Nanobody designs against a cupin domain protein

A tyrosine on a strand, with glutamates nearby, marked the site on the target, an (S)-ureidoglycine aminohydrolase cupin domain-containing protein. All structures and outcomes here were computed, and no affinity was measured.

Target sequence: MSGDGGGTDETGAAGATGAAGAVRLTPGEVTDAATRPLAHEPVPDDQVVAGAPTTAYGELDVSADGARELGVWEMTPGAMRDTESDEVFLVIAGRATVEFIDPALPAIELAPGSLVRLEAGMRTVWTVHETLRKLYVAP

Starting nanobody: QVQLVESGGGLVQAGGSLRLSCAASGSKYRIRMMGWYRQAPGKQRELVAAIASSGRIIYADSVKGRFTLSRDNAKNTVYLQMNSLKPEDTAVYYCNVKGHINYWGQGTQVTVSS

Predicted starting complex, target first:
């Protein structure tokens, strides 16, 4: 997942409850995944392919055993190369193209509603056309 | 920018032990999880063990009871103690650090001979 990045402290409301040291959604409360502010950081220079993209993330729910995380990830326009981790994601905003370098697979075009599975070790290039925000479940 | 320094791989006989270490430097990076994955030729890269910033540790079923992950927070370093090694544990072991992007080490070879 090229969307593994981002900060953990922007979601004070989400994760205020639950087990000690865990980030959990509060039963019965609405969490705004689509528009919550996220703390962006620049993509490292050696991963930038074009522009000056930034990425951010926010953890929303980490299962009690720590094995599964639900969160949001965001990337601003630009292009970066990445090596992915295991995840499934749903695009909730924006547009991007993902090229798969190794293993070689056809490029995909992302738009709201796109649902994609990534495997650890996939080498990719993300080109973001409009700021992309995705909801992810990892692994 | 984060740099990962892996060490501790090598050749060992079945039943033996190795200890891997991974130090993350370049600081400023908010770390969500650190840990180890492994990949044998022709196979998918798979989780071995990881530790969250809370201290919670996850192990793959295949290594539970044999491998122990620990962390030195002062050095931003994780260690993987690998005991009772089997030929099936032969793989390249990759350090992984997750934050706003996904960082991977270059990998260290572990070879377990019969």
């Amino acid at each position: 997942m090229s969307g593994d990045g981002g900060g953990t402290d922007e979601t004070g409301a989400a994760g205020a409850t639950g087990a000690a040291g865990a980030v959990r959604l509060t039963p019965g409360e609405v969490t705004d995944a689509a528009t919550r502010p996220l703390a962006h950081e620049p993509v490292p220079d050696d991963q930038v392919v074009a522009g000056a993209p930034t990425t951010a993330y926010g953890e929303l729910d980490v299962s009690a055993d720590g094995a599964r995380e639900l969160g949001v990830w965001e990337m601003t326009p630009g292009a970066m190369r990445d090596t992915e981790s295991d995840e499934v994601f749903l695009v909730i905003a924006g547009r991007a193209t993902v090229e798969f370098i190794d293993p070689a697979l056809p490029a995909i075009e992302l738009a709201p509603g796109s649902l994609v599975r990534l495997e650890a070790g996939m080498r990719t290039v993300w080109t973001v056309h409009e700021t992309l925000r995705k909801l992810y479940v990892a692994p | 920018q984060v740099q990962l320094v892996e060490s501790g791989g090598g050749l060992v006989q079945a039943g033996g032990s190795l200890r891997l270490s991974c130090a993350a430097s370049g600081s400023k990076y908010r770390i969500r999880m650190m840990g180890w994955y492994r990949q044998a030729p022709g196979k998918q890269r798979e989780l071995v063990a990881a530790i969250a910033s809370s201290g919670r540790i996850i192990y793959a079923d295949s290594v539970k009871g044999r491998f122990t992950l620990s962390r030195d927070n002062a050095k931003n370093t994780v260690y993987l103690q690998m005991n009772s090694l089997k030929p099936e544990d032969t793989a390249v072991y990759y350090c992984n650090v997750k934050g706003h992007i996904n960082y991977w080490g270059q990998g260290t070879q572990v070879t377990v001979s019969s």

Numbering runs sequentially along each chain, without an antibody scheme. Each candidate was built on and compared with the template, the best design up to that point. All substitutions were in the binder.

1. R56Y and I101T replaced a CDR2 arginine that hydrogen-bonded to the backbone of target Ala64 and a CDR3 isoleucine lying against target Pro44 and Thr55. Predicted binding went down. Tyr56 rested on target Asp65 without that bond, and Thr101 made only glancing contacts. Either loss could have been responsible.

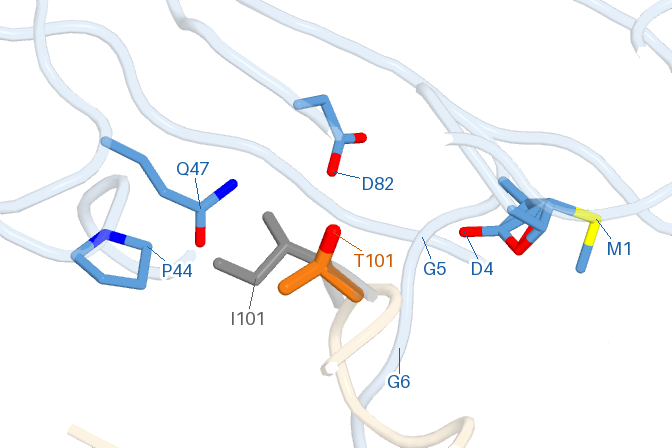
I101T near target Pro44, Gln47 and Asp82, with the old side chain gray, the new one orange and target residues blue. Each close-up shows one of several predicted models, with close polar atoms joined by dashes; only those that persist from model to model count as bonds in the text.

2. S54G changed a CDR2 serine with no stable contact, and N102Y a CDR3 asparagine that grazed target Asp82 through Ser85. The pair likely disfavored complex formation strongly. The nanobody docked differently, with Tyr102 against target Gln47, Arg81 and Asp82, perhaps because the ring did not fit the original arrangement.

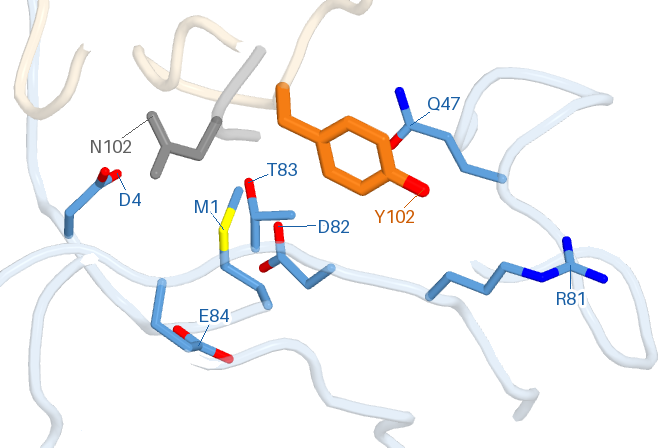
N102Y among target Gln47, Arg81 and Asp82.

3. K28D reversed the charge of a CDR1 lysine that brushed target Glu41. The variant was predicted to bind worse. Asp28 made no lasting contact, and repulsion from this acidic surface was a possible cause.

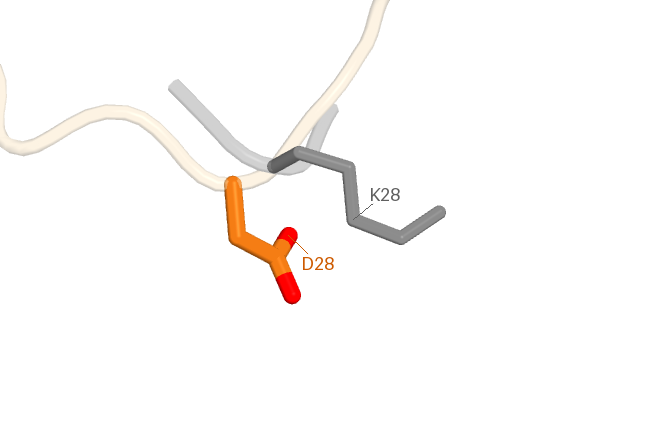
K28D, with no target residue close enough to draw.

4. S54T, R56K and I101T changed the unengaged serine, the arginine bonded to target Ala64 and the isoleucine on target Pro44 and Thr55. Predicted binding went up, and this candidate became the template. Thr54 settled against target Gly21, Ala22 and Val62, Lys56 stayed on target Asp65 and Gly66, and Thr101 hydrogen-bonded to target Gln47 beside Met80. Binder Arg32 and Ser53 gained hydrogen bonds to target Tyr136 and Glu59, respectively. The added contacts probably helped, though no substitution could be credited alone.

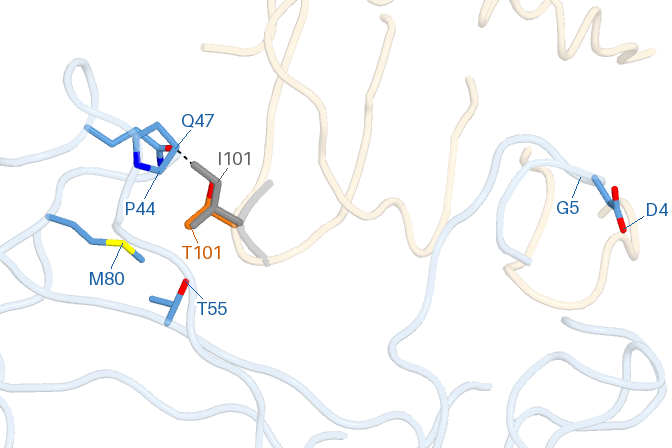
I101T near target Gln47, Thr55 and Met80.

5. S53L and K56H, both in CDR2, removed the hydroxyl bonded to target Glu59 and the lysine on target Asp65 and Gly66. Together they likely weighed heavily against complex formation. The pose shifted, and although His56 bonded to the backbone of target Asp65, Leu53 found no steady partner. Losing the bond to the glutamate may have contributed.

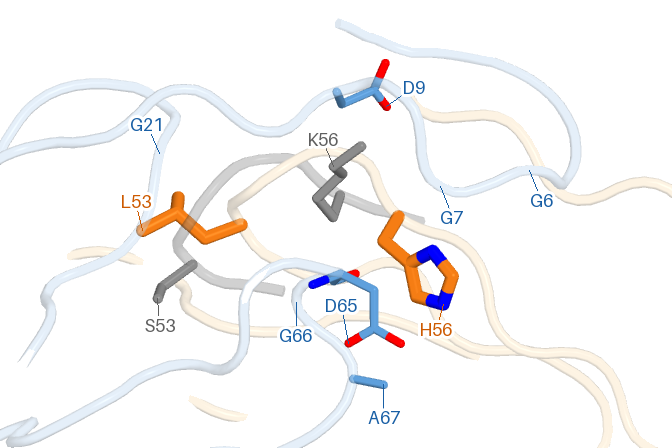
K56H and S53L, with target Gly21, Asp65, Gly66 and Ala67.

6. R32F replaced the CDR1 arginine that lay across target Tyr57 and Glu59, formed a salt bridge with Glu69 and hydrogen-bonded to Tyr136. The variant was predicted to bind far worse. Phe32 kept the packing on target Tyr57 and Glu59 but neither polar interaction, suggesting that this acidic patch needed charge as well as bulk.

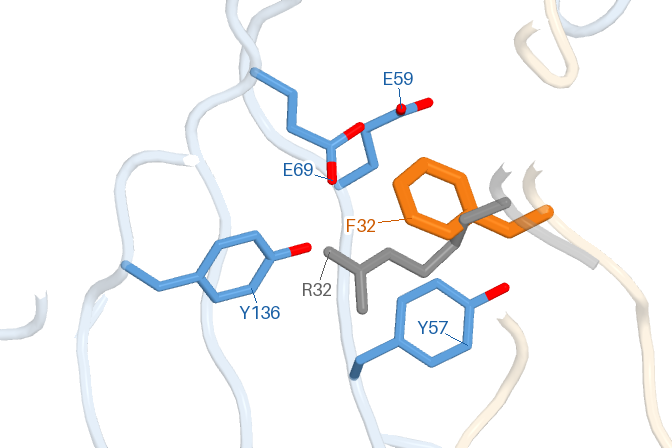
R32F among target Tyr57, Glu59, Glu69 and Tyr136.

7. T54M lengthened the side chain nestled against target Gly21, Ala22 and Val62. Predicted binding fell sharply. The pose shifted, Met54 had no steady contact, and binder Arg32 left target Tyr136. Methionine was probably too long for the space threonine had filled.

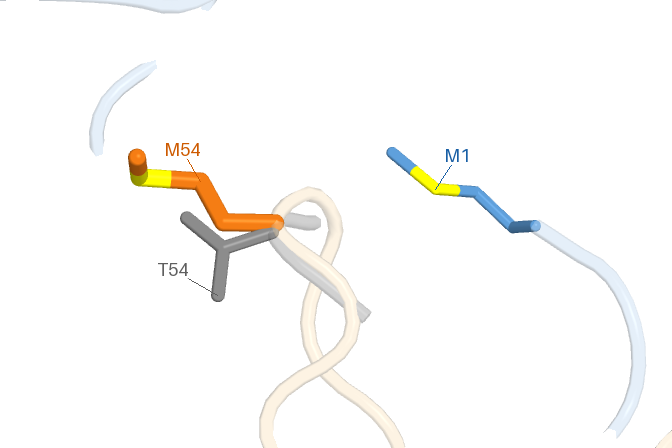
T54M near target Met1, with the old binder laid onto the new pose.

8. N102R replaced an asparagine that in this template hydrogen-bonded to target Asp82 and Ser85. It likely disfavored complex formation by a wide margin. The binder adopted another pose, with Arg102 bonded to the backbone of target Thr83. As with tyrosine earlier, size may have been the obstacle, even though the charge suited the surface.

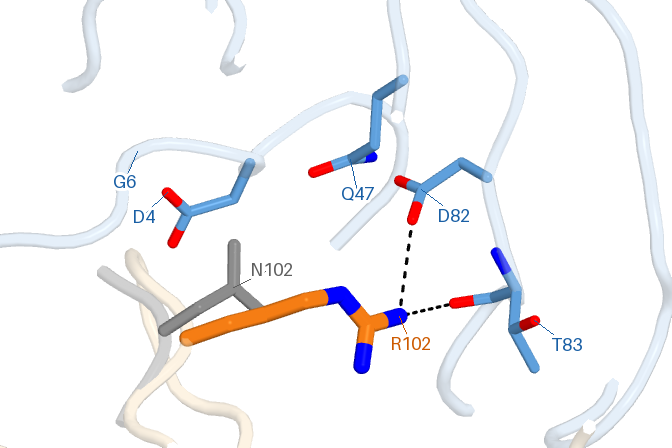
N102R near target Asp82 and Thr83, with the old binder superposed on the new pose.

9. Y29W enlarged a CDR1 tyrosine with no stable contact, while S53I replaced the serine bonded to target Glu59. The variant was expected to bind much worse. Trp29 reached target Glu41, but Ile53 only skimmed target Glu59 and its surroundings. This again pointed to the serine hydroxyl without isolating it.

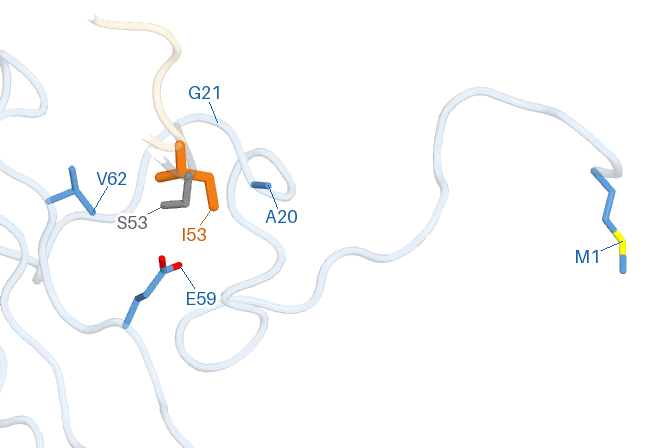
S53I near target Ala20, Glu59 and Val62.

10. H100N changed a CDR3 histidine that lay against target Glu41, Thr55 and Tyr57, its backbone bonded to target Trp73. Predicted binding rose, and the substitution entered the template. Asn100 kept the Trp73 bond and hydrogen-bonded to both the backbone and side chain of target Thr55, while binder Lys98 gained a salt bridge with target Glu87. The compact amide seemed a better match for the strand's polar groups.

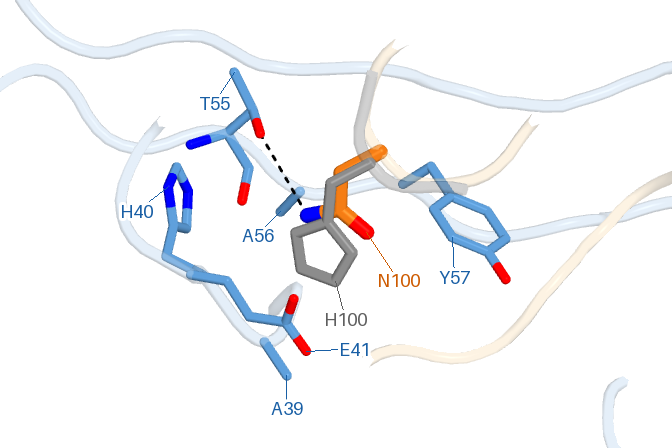
H100N beside target Glu41, Thr55 and Tyr57.

11. T101L replaced the threonine that bonded to target Gln47 and touched Met80. It likely left complex formation about unchanged, and the template kept threonine. Leu101 packed on target Pro44 and Met80, so hydrophobic contact may have offset the lost hydrogen bonding.

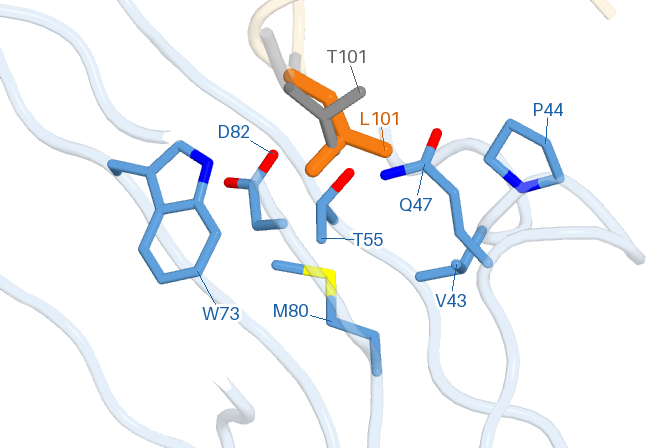
T101L among target Pro44, Gln47 and Met80.

12. K56R restored arginine in place of the lysine on target Asp65 and Gly66, and N100V removed the amide bonded to target Thr55. The variant was predicted to bind far worse. Arg56 touched only target Asp65. Val100 kept the backbone bond to target Trp73, but its side chain could not hydrogen-bond to Thr55, a plausible part of the cost.

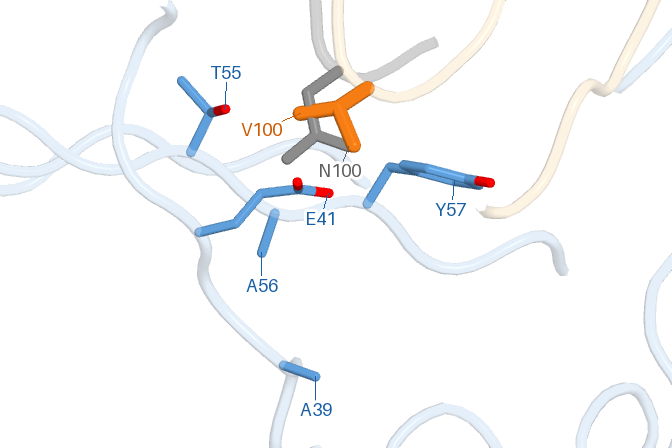
N100V beside target Glu41, Thr55 and Tyr57.

13. S53L, I58T and K98M changed the serine bonded to target Glu59, a CDR2 isoleucine on target Gly66 and Ala67, and the CDR3 lysine engaging target Ser85 and Glu87. Predicted binding dropped steeply. No reliable pose emerged, so contacts could not explain the result.

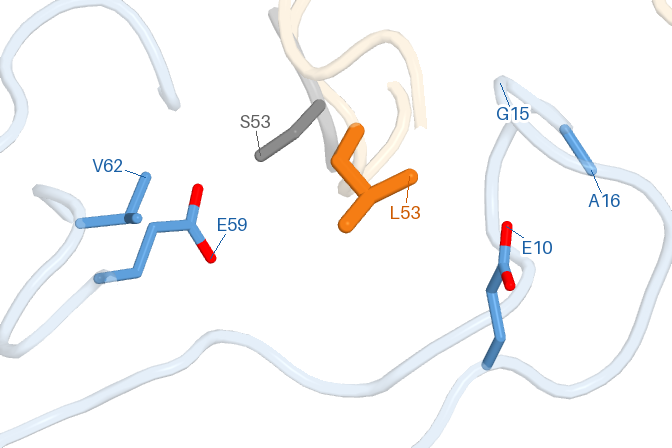
S53L, with target Glu59 and Val62.

14. Y29F, R32L and G99A altered a tyrosine grazing target Glu41, the arginine paired with target Glu69, and a CDR3 glycine grazing target Tyr57. The combination likely disfavored complex formation severely. In a different pose, Leu32 lay on target Asp4 and Ser85, while Phe29 and Ala99 made little or no contact. The lost salt bridge was a suspect, as with R32F.

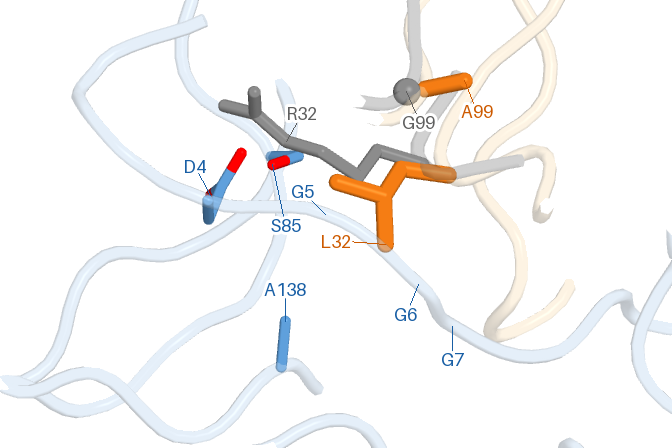
R32L and G99A near target Asp4, Gly5 and Ser85, with the old binder laid onto the new pose.

15. Y29K and G99L changed the same tyrosine and glycine, lightly touching target Glu41 and Tyr57, respectively. The variant was expected to bind much worse. The nanobody reoriented, placing Lys29 on target Tyr57 and Glu59 and leaving Leu99 without a partner. Position 99 may have had no room for a side chain, but it was never varied alone.

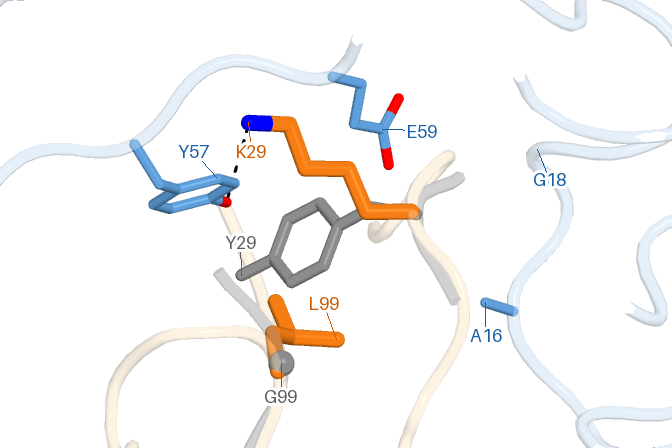
Y29K and G99L near target Tyr57 and Glu59, with the old binder superposed on the new pose.

16. I58V shortened the isoleucine on target Gly66 and Ala67, and K98Q neutralized the lysine bonded to target Ser85 and Glu87. Predicted binding improved, making this the template. Val58 kept the same partners, and Gln98 simply rested on target Ser85. The contacts did not explain the gain, since the Glu87 salt bridge vanished, as did hydrogen bonds from binder Arg32 to target Tyr136 and from binder Asn100 to the side chain of target Thr55.

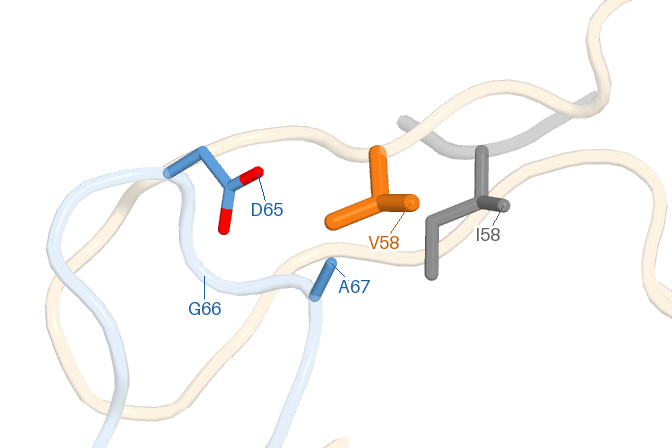
I58V beside target Asp65, Gly66 and Ala67.

17. R30T, T54Y and Y103F replaced a CDR1 arginine bonded to the backbone of target Tyr57, the threonine against target Gly21 through Val23 and Val62, and a CDR3 tyrosine on target Pro44. The set likely disfavored complex formation. The pose shifted, Thr30 bonded to target Glu41, and Phe103 stayed on Pro44. Tyr54 lost target Val23 and Val62, consistent with limited room there.

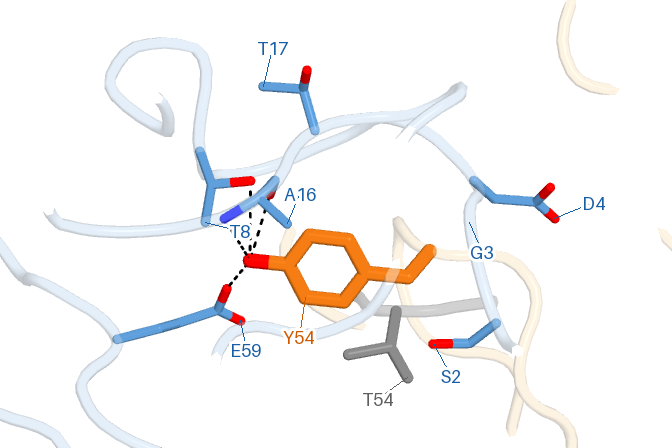
T54Y near target Ala16, Thr17 and Glu59.

18. K28Y and N100Y replaced the lysine brushing target Glu41 and the asparagine bonded to the backbone of target Thr55. The variant was predicted to bind far worse. Tyr28 remained peripheral, while Tyr100 lay on target Glu41, Ala56 and Tyr57 without the Thr55 bond. The pose shifted and CDR2 contacts loosened, possibly to accommodate that ring.

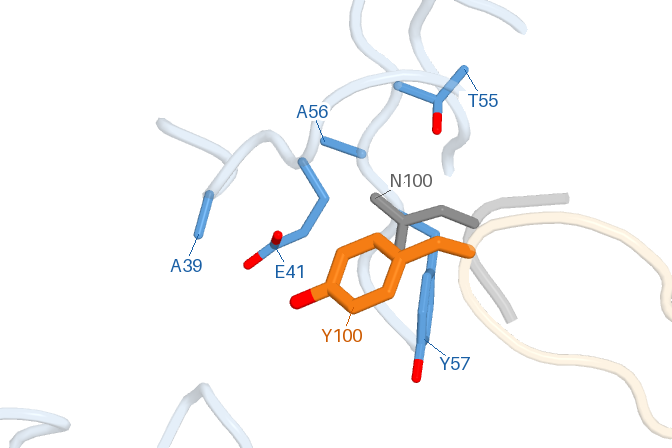
N100Y beside target Glu41, Ala56 and Tyr57.

Candidate 16 was the best overall, carrying S54T, R56K, I58V, K98Q, H100N and I101T. Its interface was modelled with confidence, and it was predicted to bind far better than the starting nanobody.

Final sequence: QVQLVESGGGLVQAGGSLRLSCAASGSKYRIRMMGWYRQAPGKQRELVAAIASTGKIVYADSVKGRFTLSRDNAKNTVYLQMNSLKPEDTAVYYCNVQGNTNYWGQGTQVTVSS

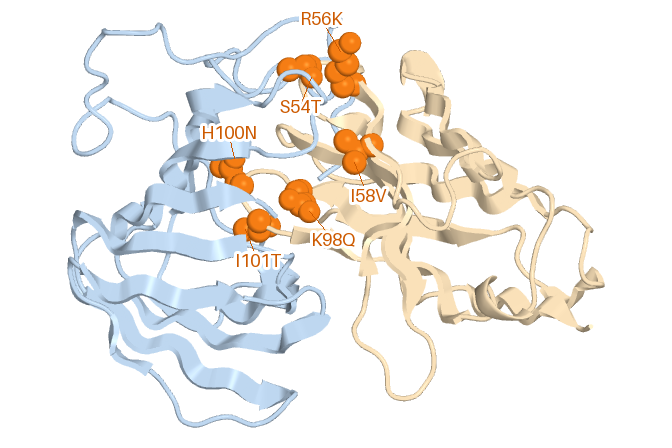
The final complex, with the target pale blue, the binder pale orange and side chains that differ from the start as orange spheres.

The predictions favored a binder with arginine at position 32, lying across target Tyr57 and paired with Glu69, surrounded by compact polar residues. These were Ser53 for target Glu59, Thr54 against target Ala22 and Val62, Asn100 for target Thr55, and Asn102 for target Asp82 and Ser85. Position 101 accepted threonine or leucine. Lys56 and Val58 covered the target's Asp65 to Ala67 loop, and position 98 did not need a charge. The binder's framework residues Tyr37, Gln44, Arg45 and Trp104, never varied, contacted the target around Thr83, Glu119 and Ala120.

The predictions argued against a hydrophobic residue at binder position 32, long or bulky side chains at 54 and 102, and an acid at 28. Less certainly, because they were tested only in combination, they also disfavored hydrophobic residues at 53, valine or tyrosine at 100, and replacing Gly99.